Designing a minibinder against ribonuclease VapC

The target, ribonuclease VapC from Brevundimonas: MIVIDASIMLAWLLPDEDSEAAEPVIVLARTAGAVAPAVFPLEVANAMRTNILRRRIDNAYRDKAISQFERVGVARDLEAFEPEVLAETIRLSDLHGLTIYDAAYLELARRIDCPIGSFDTDLRKAAQAENVPVYPQ

The starting binder, 90 residues long: HPPESKFERFEKFNELAEDVEKEGRALLEAEGEGEKAERREKLRPAVFRILGLIRSDFSSMSDEEKDQAVDDLIDDFVDLSPRGQRALAQ

Co-folded model of the target and the binder:
């Protein structure tokens, strides 16, 4: 099991991204299983919308990319709404200077004892400080 | 780098990834050291093929380096698979 974020998924899905760095992480996600906070699919969908508005992709491309996204089979963390999970997410956000959304990925990875797949520099640094392994290495 | 060429790469990636998933699932379900060793050997060719796609430097590696890259990916897969599944079940 690996926790993956939108930076990995979008690098794989979007044109003009270096998908070569993301592809080994996507292989692990498909084969060993992947999980993400409940906000994750909204982050992916919002990035698709932004890229349509910027005219990098169109609706047809987005629909095909969403199909590829669904084939990865990233499970949703349904415990994210528990008060204890929110409190720990806020604590990690404050401690590491993370957005609440980035802290949710770190909290999940710590709670389930799994590594994180991410290109986000702040999330990678915080994960390393918490002894959470990071992909790509 | 037209959008259609991106989706042609996805098609090849999906084909090779399905082989890795199939043989990987069989390895994770294997019982006893004999079956695990057999399933690992069946998984190696599938991993070799997908590394040829996803790592541009793979074709220029020595045979020893290729074998190490295959083993590293299989080891990551084995190490990752049982950890999160047990945690989520609780």
């Amino acid at each position: 099991m690996i926790v993956i974020d939108a930076s990995i998924m979008l690098a794989w899905l979007l044109p003009d991204e270096d998908s070569e760095a993301a592809e080994p992480v996507i292989v692990l996600a498909r084969t060993a299983g992947a999980v993400a906070p409940a906000v994750f699919p909204l982050e992916v969908a919002n990035a698709m919308r932004t890229n349509i508005l910027r005219r990098r992709i169109d609706n047809a491309y987005r629909d095909k990319a969403i199909s590829q996204f669904e084939r990865v089979g990233v499970a949703r963390d349904l415990e994210a709404f528990e008060p204890e999970v929110l409190a720990e997410t806020i604590r990690l956000s404050d401690l590491h200077g993370l957005t609440i959304y980035d802290a949710a990925y770190l909290e999940l990875a710590r709670r389930i004892d799994c590594p994180i797949g991410s290109f986000d520099t702040d999330l990678r640094k915080a994960a390393q400080a918490e002894n959470v392994p990071v992909y790509p290495q | 780098h037209p959008p259609e060429s991106k989706f042609e790469r996805f098609e090849k990636f999906n084909e090779l990834a399905e082989d890795v998933e199939k043989e990987g699932r069989a390895l994770l379900e294997a019982e006893g050291e004999g079956e695990k060793a057999e399933r690992r050997e069946k998984l190696r060719p599938a991993v070799f093929r997908i590394l040829g796609l996803i790592r541009s430097d793979f074709s220029s590696m020595s045979d020893e380096e290729k074998d190490q890259a295959v083993d590293d990916l299989i080891d990551d897969f084995v190490d990752l698979s049982p950890r999160g599944q047990r945690a989520l079940a609780q």

The site is largely helical. It includes the target's W12, L13, Y61 and Q68, a stretch from E20 to A32 that mixes charged and nonpolar side chains, and loop residues such as M1, P115 and Y135. The binder meets it mainly with helices 1 and 3, helped by helix 2 and the loop after it. All structures and effects on binding described here come from computed models of the complex, not from measurements. Edits always name binder residues, and each variant is built on and compared with the best design so far.

1. What does F13W+L80F do? F13, in helix 1, rests against target W12, E23, I26 and V27. L80, in helix 3, touches target L28 and P115 and shares a backbone hydrogen bond with target M1. The pair is predicted to be very harmful, and the model cannot place the binder reliably. Both side chains grow, so crowding is plausible, but their effects cannot be separated.

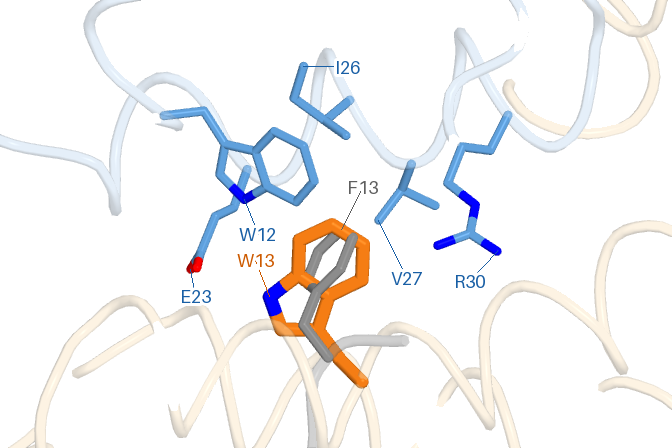
F13W, overlaid on the earlier design's pose near target W12, E23, I26, V27 and R30, with the old side chain gray, the new one orange and target residues blue. These views use one predicted model apiece and draw its polar contacts as dashes; the discussion ignores those that don't recur across predictions.

2. What about F13W alone, at the same spot beside target W12 and V27? Predicted affinity decreases sharply. The tryptophan still lies against target W12, I26 and V27, and trades E23 for R30. These contacts do not explain so large a drop, though the larger ring may fit the space poorly.

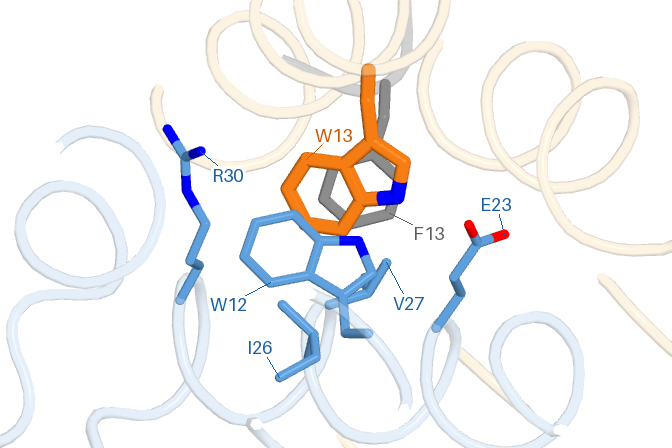
F13W with target W12, E23, I26, V27 and R30.

3. How does N14T fare? N14, in helix 1, hydrogen-bonds to target R30 and Q68 and leans on R71. The edit is predicted to be harmless but brings no gain, so it is not kept. Threonine retains only the R71 contact, and binder F7 loses touch with target Q68. The asparagine's hydrogen bonds seem to add little.

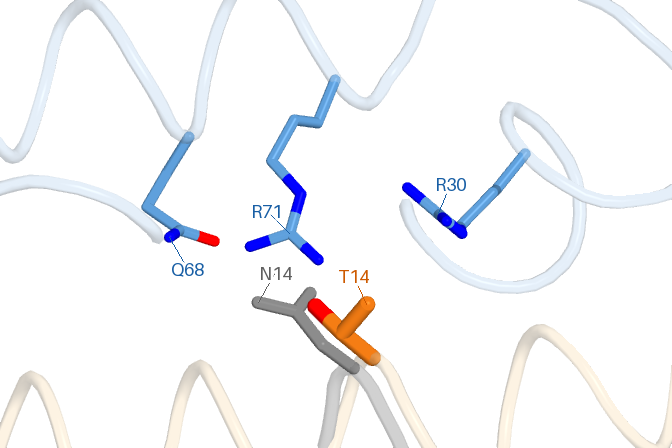
N14T with target R30, Q68 and R71.

4. What comes of R9K? R9, in helix 1, forms a salt bridge with target E23. The edit is predicted to boost binding and is carried forward. Lysine keeps the positive charge and the bridge, while binder N14 and E21 give up some contact with target R30. Nothing in these contacts accounts for the gain.

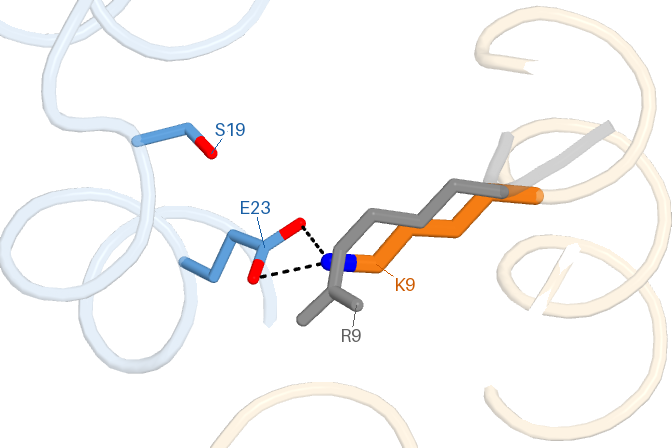
R9K with target S19 and E23.

5. What is the effect of F10W+R83Y? F10, in helix 1, lies against target W12, L13 and Q68. R83, in helix 3, touches target C114 and has a backbone hydrogen bond to M1. The modelled interaction gets weaker. W10 extends its reach to target Y61, K64 and A65, but Y83 exchanges the arginine's contacts for one with D113, and binder K6 loses its hold on target L13 and L14. Those losses may outweigh the broader packing, though neither edit is isolated.

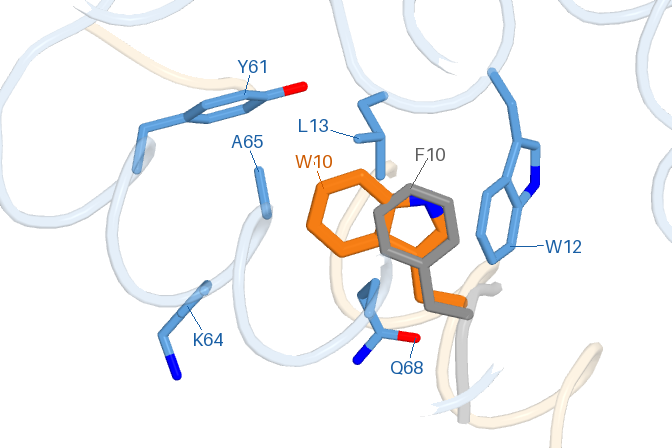
F10W with target W12, L13, Y61, K64, A65 and Q68.

6. How does the binder respond to F7A+R83Y? F7, in helix 1, covers target Y61, K64 and A65, while R83 meets M1 and C114. The combination is computed to be strongly unfavorable. A7 only grazes target K64, and Y83 finds no lasting partner. Removing the aromatic ring probably leaves a packing surface bare, but the loss at position 83 may contribute too.

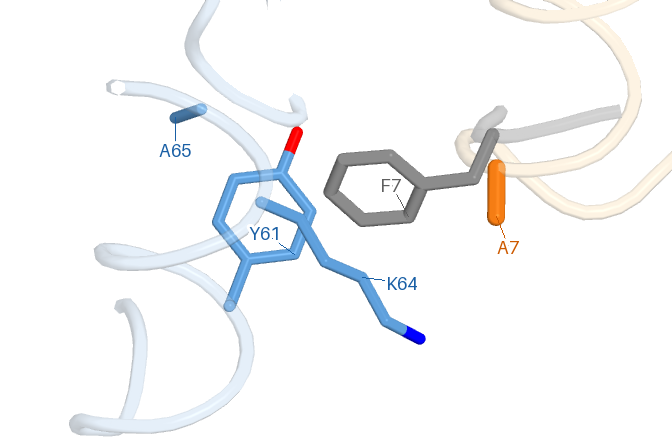
F7A with target Y61, K64 and A65.

7. What happens with F7E+F10W+L28A? F7 and F10 together cover the target patch that includes W12, L13 and Y61, whereas the binder's own L28, in helix 1, has no stable contact with the target. Predicted affinity decreases steeply, and no dependable arrangement of the complex emerges. A charge in place of F7's ring is a reasonable suspect, but alanine at 28 could also loosen the binder's fold.

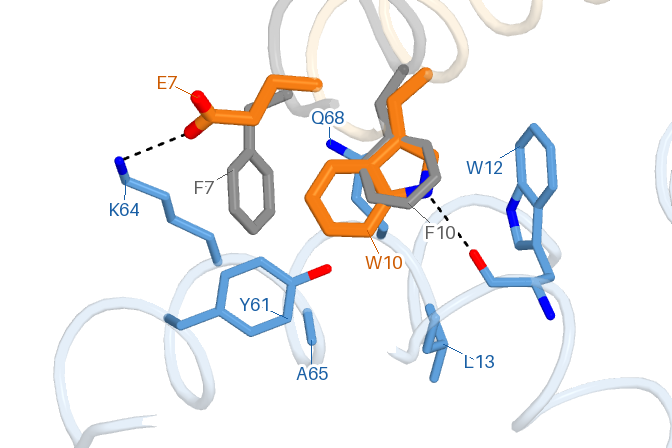
F10W and F7E with target W12, L13, Y61, K64, A65 and Q68.

8. Does S59A+P82E make a difference? Neither S59, in a loop, nor P82, in helix 3, is in regular contact with the target. The pair is predicted to be helpful, and both edits are kept. The new residues also stay clear of the target, but nearby L80 gains target I2 and R83 gains P115, while R83 loses its bond to M1 and A87 leaves I112. Replacing proline may let helix 3 settle differently, although the gain cannot be assigned to either edit.

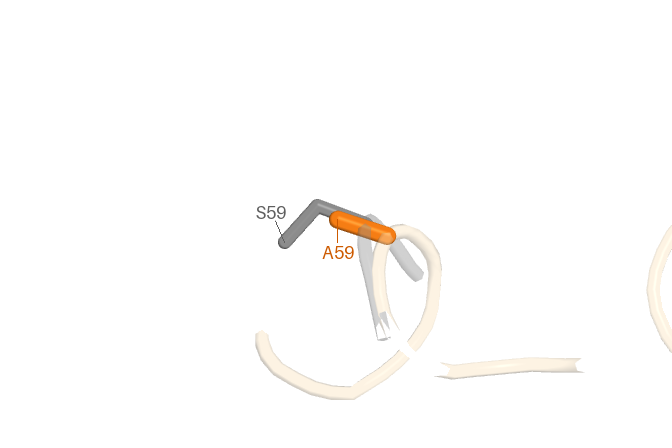
S59A, with no target residue near enough to be drawn.

9. Where does E18Q+I54R lead? E18, in helix 1, now forms a salt bridge with target R30, and I54, in helix 2, sits on target E23 and P24. The variant is predicted to diminish binding greatly. Q18 hardly reaches R30. R54 bridges to target E23 and hydrogen-bonds to the backbone of W12, but loses P24, and binder K6 and F7 shed packing contacts. The new polar links apparently do not repay the lost charge pair and packing.

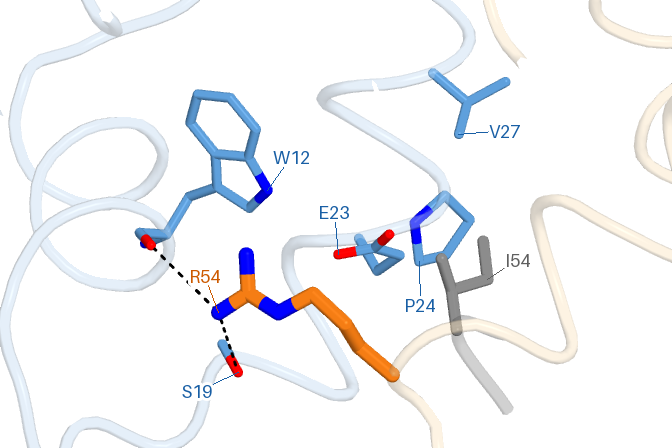
I54R with target W12, S19, E23, P24 and V27.

10. What does L80N change? L80 is by now nestled among target M1, I2, L28, P115 and Y135, with its backbone bonded to M1. The modelled interaction gets much weaker. Asparagine preserves only the backbone bond, and binder R83 slips off target P115. This single edit suggests that the leucine's nonpolar packing matters, and that a polar side chain of similar size cannot replace it.

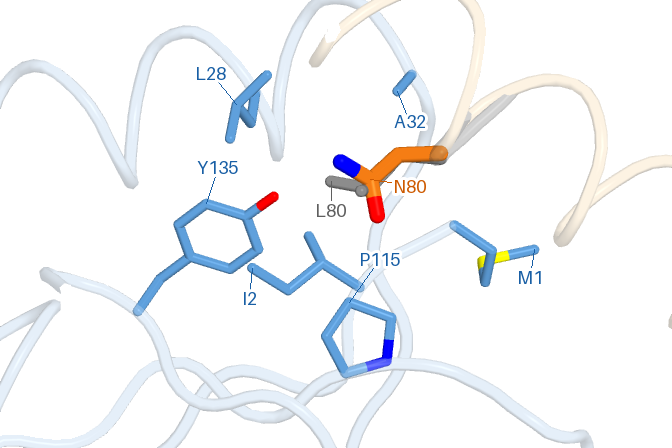
L80N with target M1, I2, L28, A32, P115 and Y135.

11. How does F10W+N14D+A17M turn out? Along helix 1, F10 touches target W12, L13 and Q68, N14 hydrogen-bonds to R30 and Q68 and leans on R71, and A17 touches R30. Predicted affinity increases, and all three edits are carried forward. W10 adds target Y61, K64 and A65 and a hydrogen bond to the backbone of W12. D14 forms salt bridges with target R30 and R71 while keeping Q68, and M17 reaches V27. An acid between arginines and fuller packing both make chemical sense, but the credit is shared, especially as F10W also appears in variants 5 and 7.

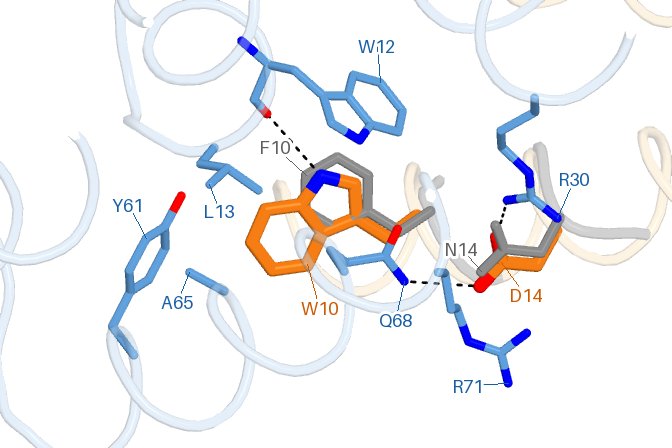
F10W and N14D with target W12, L13, R30, Y61, A65, Q68 and R71.

12. What follows from S56K+R83N? S56, in a loop, hydrogen-bonds to target E20 through both backbone and side chain. R83 now pairs with target D113, bonds to its backbone and lies along C114 and P115. The edits are computed to be unfavorable. K56 keeps the backbone bond and rests against E20 without forming a salt bridge, while N83 merely brushes the target's loops. Each position gives up a polar interaction, so either could be responsible.

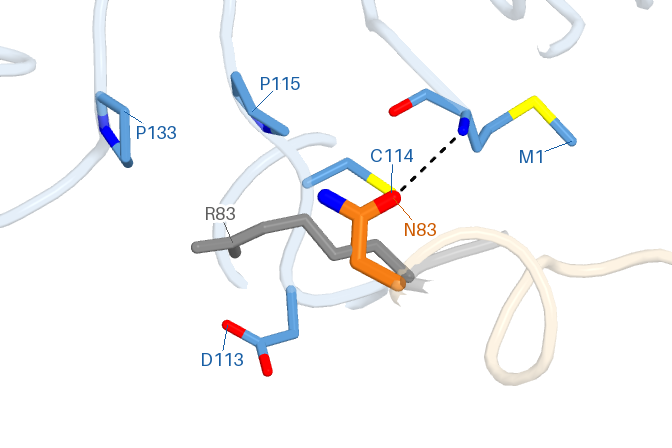
R83N with target M1, D113, C114, P115 and P133.

13. What is the result of F13N+D14I+G84S? F13 lies against target W12, I26, V27 and R30, D14 links to R30, Q68 and R71, and G84, in helix 3, skims M1 and C114. The set is predicted to be severely harmful, leaving the binder's placement uncertain. It makes a packing position polar and a charge-paired position nonpolar, which probably mismatches both with the target, though no edit is tested alone.

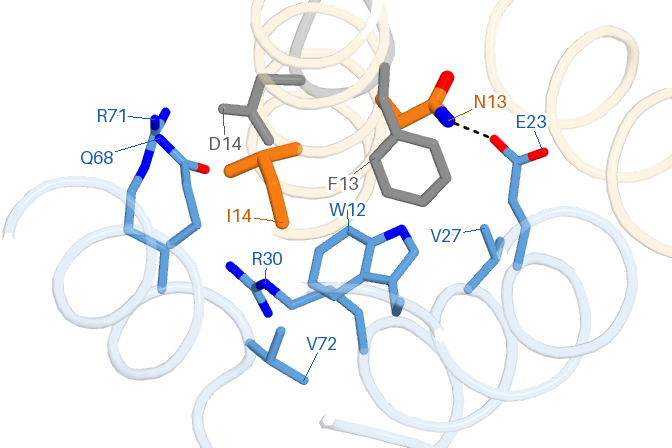
D14I and F13N with target W12, E23, V27, R30, Q68, R71 and V72.

14. How does F13I+D76E+A87L compare? F13 occupies its place by target W12 and V27. In helix 3, D76 touches target L28 and hydrogen-bonds to Y135, and A87 just reaches I112. Predicted affinity decreases by a wide margin. I13 makes no lasting contact, E76 keeps the packing but loses the hydrogen bond, and binder W10 loses its bond to target W12. L87 gains packing against target M1 and I112, apparently too little to compensate. Isoleucine may be too short to stand in for the ring, but the other edits cloud that reading.

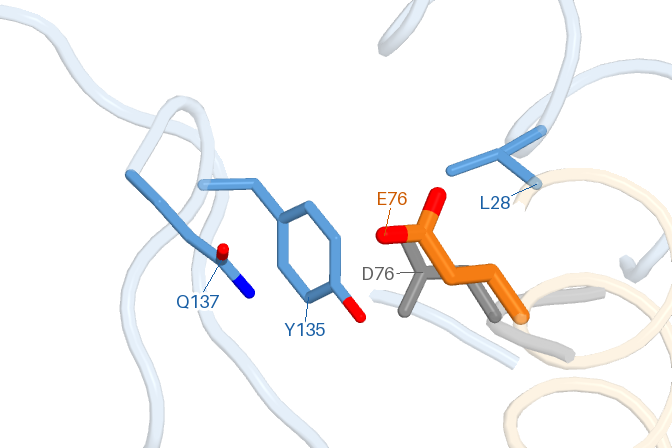
D76E with target L28, Y135 and Q137.

15. What does L73A+R83N bring? L73, in helix 3, rests on target L28, and R83 holds D113, C114 and P115. The modelled interaction gets far weaker. A73 no longer reaches the target, N83 scarcely meets D113, and binder D76 comes away from target L28 and Y135. Since R83N costs less in variant 12, the leucine probably helps seat this helix, though that comparison is indirect.

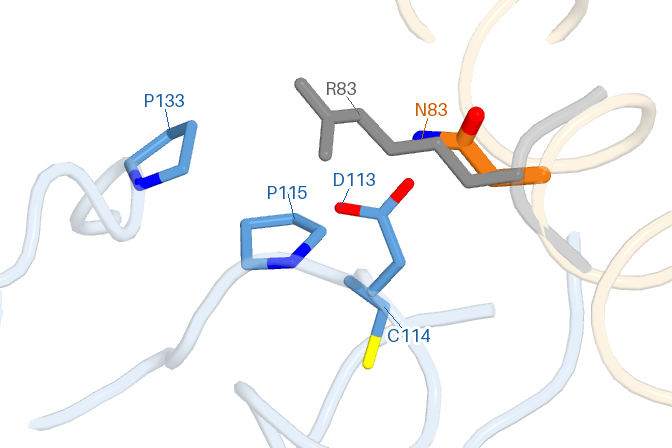
R83N with target D113, C114, P115 and P133.

16. What if K9R restores the starting residue? K9 forms the salt bridge with target E23. The edit is computed to be roughly neutral, and lysine stays. Arginine makes the same bridge, with small contact shifts in helix 3. Lysine's predicted advantage in variant 4 thus does not recur in this background, and either positive residue seems to suit the position.

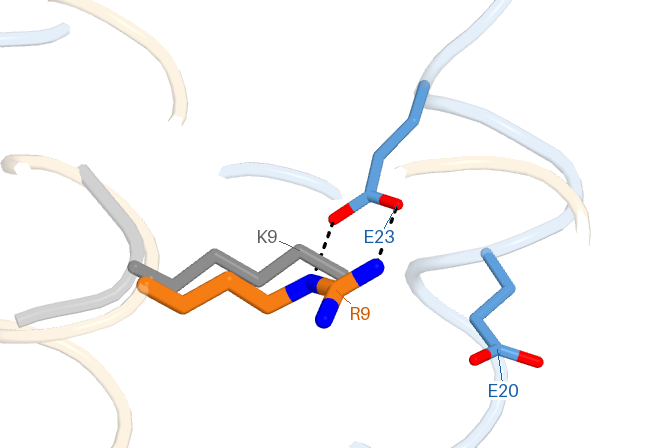
K9R with target E20 and E23.

17. How does E21K+L73E play out? E21, in helix 1, forms a salt bridge with target R30, and L73 lies on target L28. The pair is predicted to diminish binding drastically. K21 puts a positive charge close to R30, and E73 only skims target P24, V27 and L28. Repulsion at one position and a charge facing a nonpolar surface at the other could each contribute.

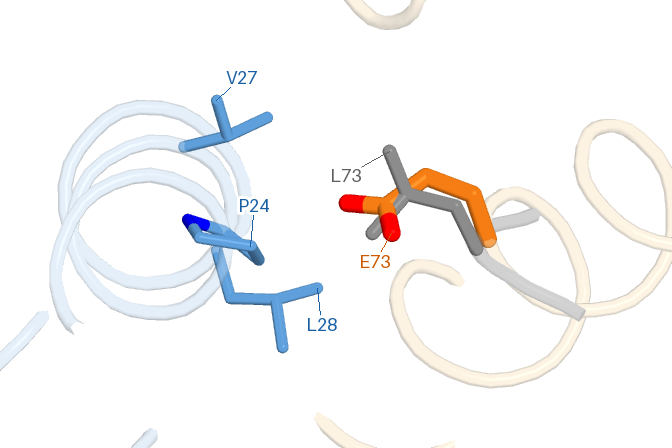
L73E with target P24, V27 and L28.

18. What does R83F do? R83 has its salt bridge and hydrogen bond to target D113, along with packing against C114 and P115. The edit is predicted to be harmful. Phenylalanine keeps the packing but loses both links to D113, and binder L80 no longer nestles against target M1. The arginine's polar tip therefore seems to matter, consistent with the variants carrying tyrosine or asparagine here.

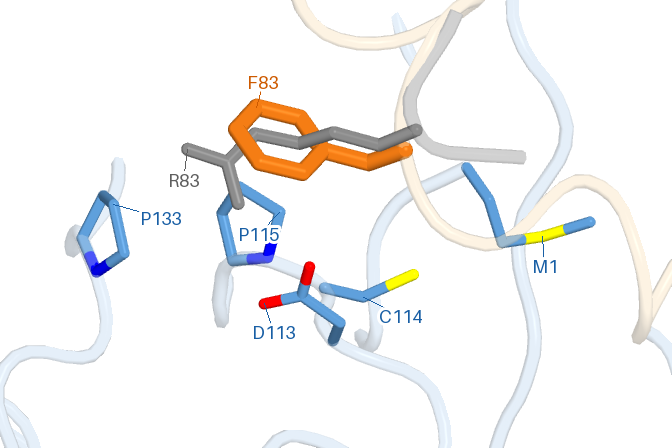
R83F with target M1, D113, C114, P115 and P133.

The best design overall is variant 11, which carries R9K+F10W+N14D+A17M+S59A+P82E. It is predicted to bind far better than the starting binder, and its interface is modelled with confidence.

Its sequence: HPPESKFEKWEKFDELMEDVEKEGRALLEAEGEGEKAERREKLRPAVFRILGLIRSDFASMSDEEKDQAVDDLIDDFVDLSERGQRALAQ

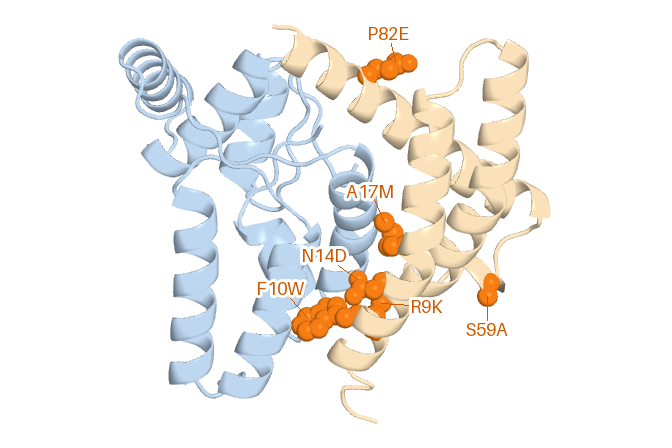
The final complex, with the target pale blue, the binder pale orange and side chains that differ from the start shown as orange spheres.

What does this target want from a binder? The predictions favor aromatic packing along helix 1: phenylalanine at 7 against target Y61 and K64, and phenylalanine at 13 against target W12, I26 and V27, where even tryptophan is a poor substitute. Tryptophan at 10, aspartate at 14 and methionine at 17 are favored as a group. On helix 3, the models prefer leucine at 80 among target M1, I2, L28, P115 and Y135, and probably leucine at 73 against target L28.

Around this packing, the predictions favor complementary charges: lysine or arginine at 9 for target E23, acids at 14 and 21 for target R30, and arginine at 83 for target D113. Hydrogen bonds from S56 to target E20 and from D76 to target Y135 may help, as may the off-interface pair S59A+P82E, though none is tested alone. The models argue against shrinking the packing residues or making them polar, placing a positive charge beside target R30, and replacing the arginine at 83 with an uncharged side chain.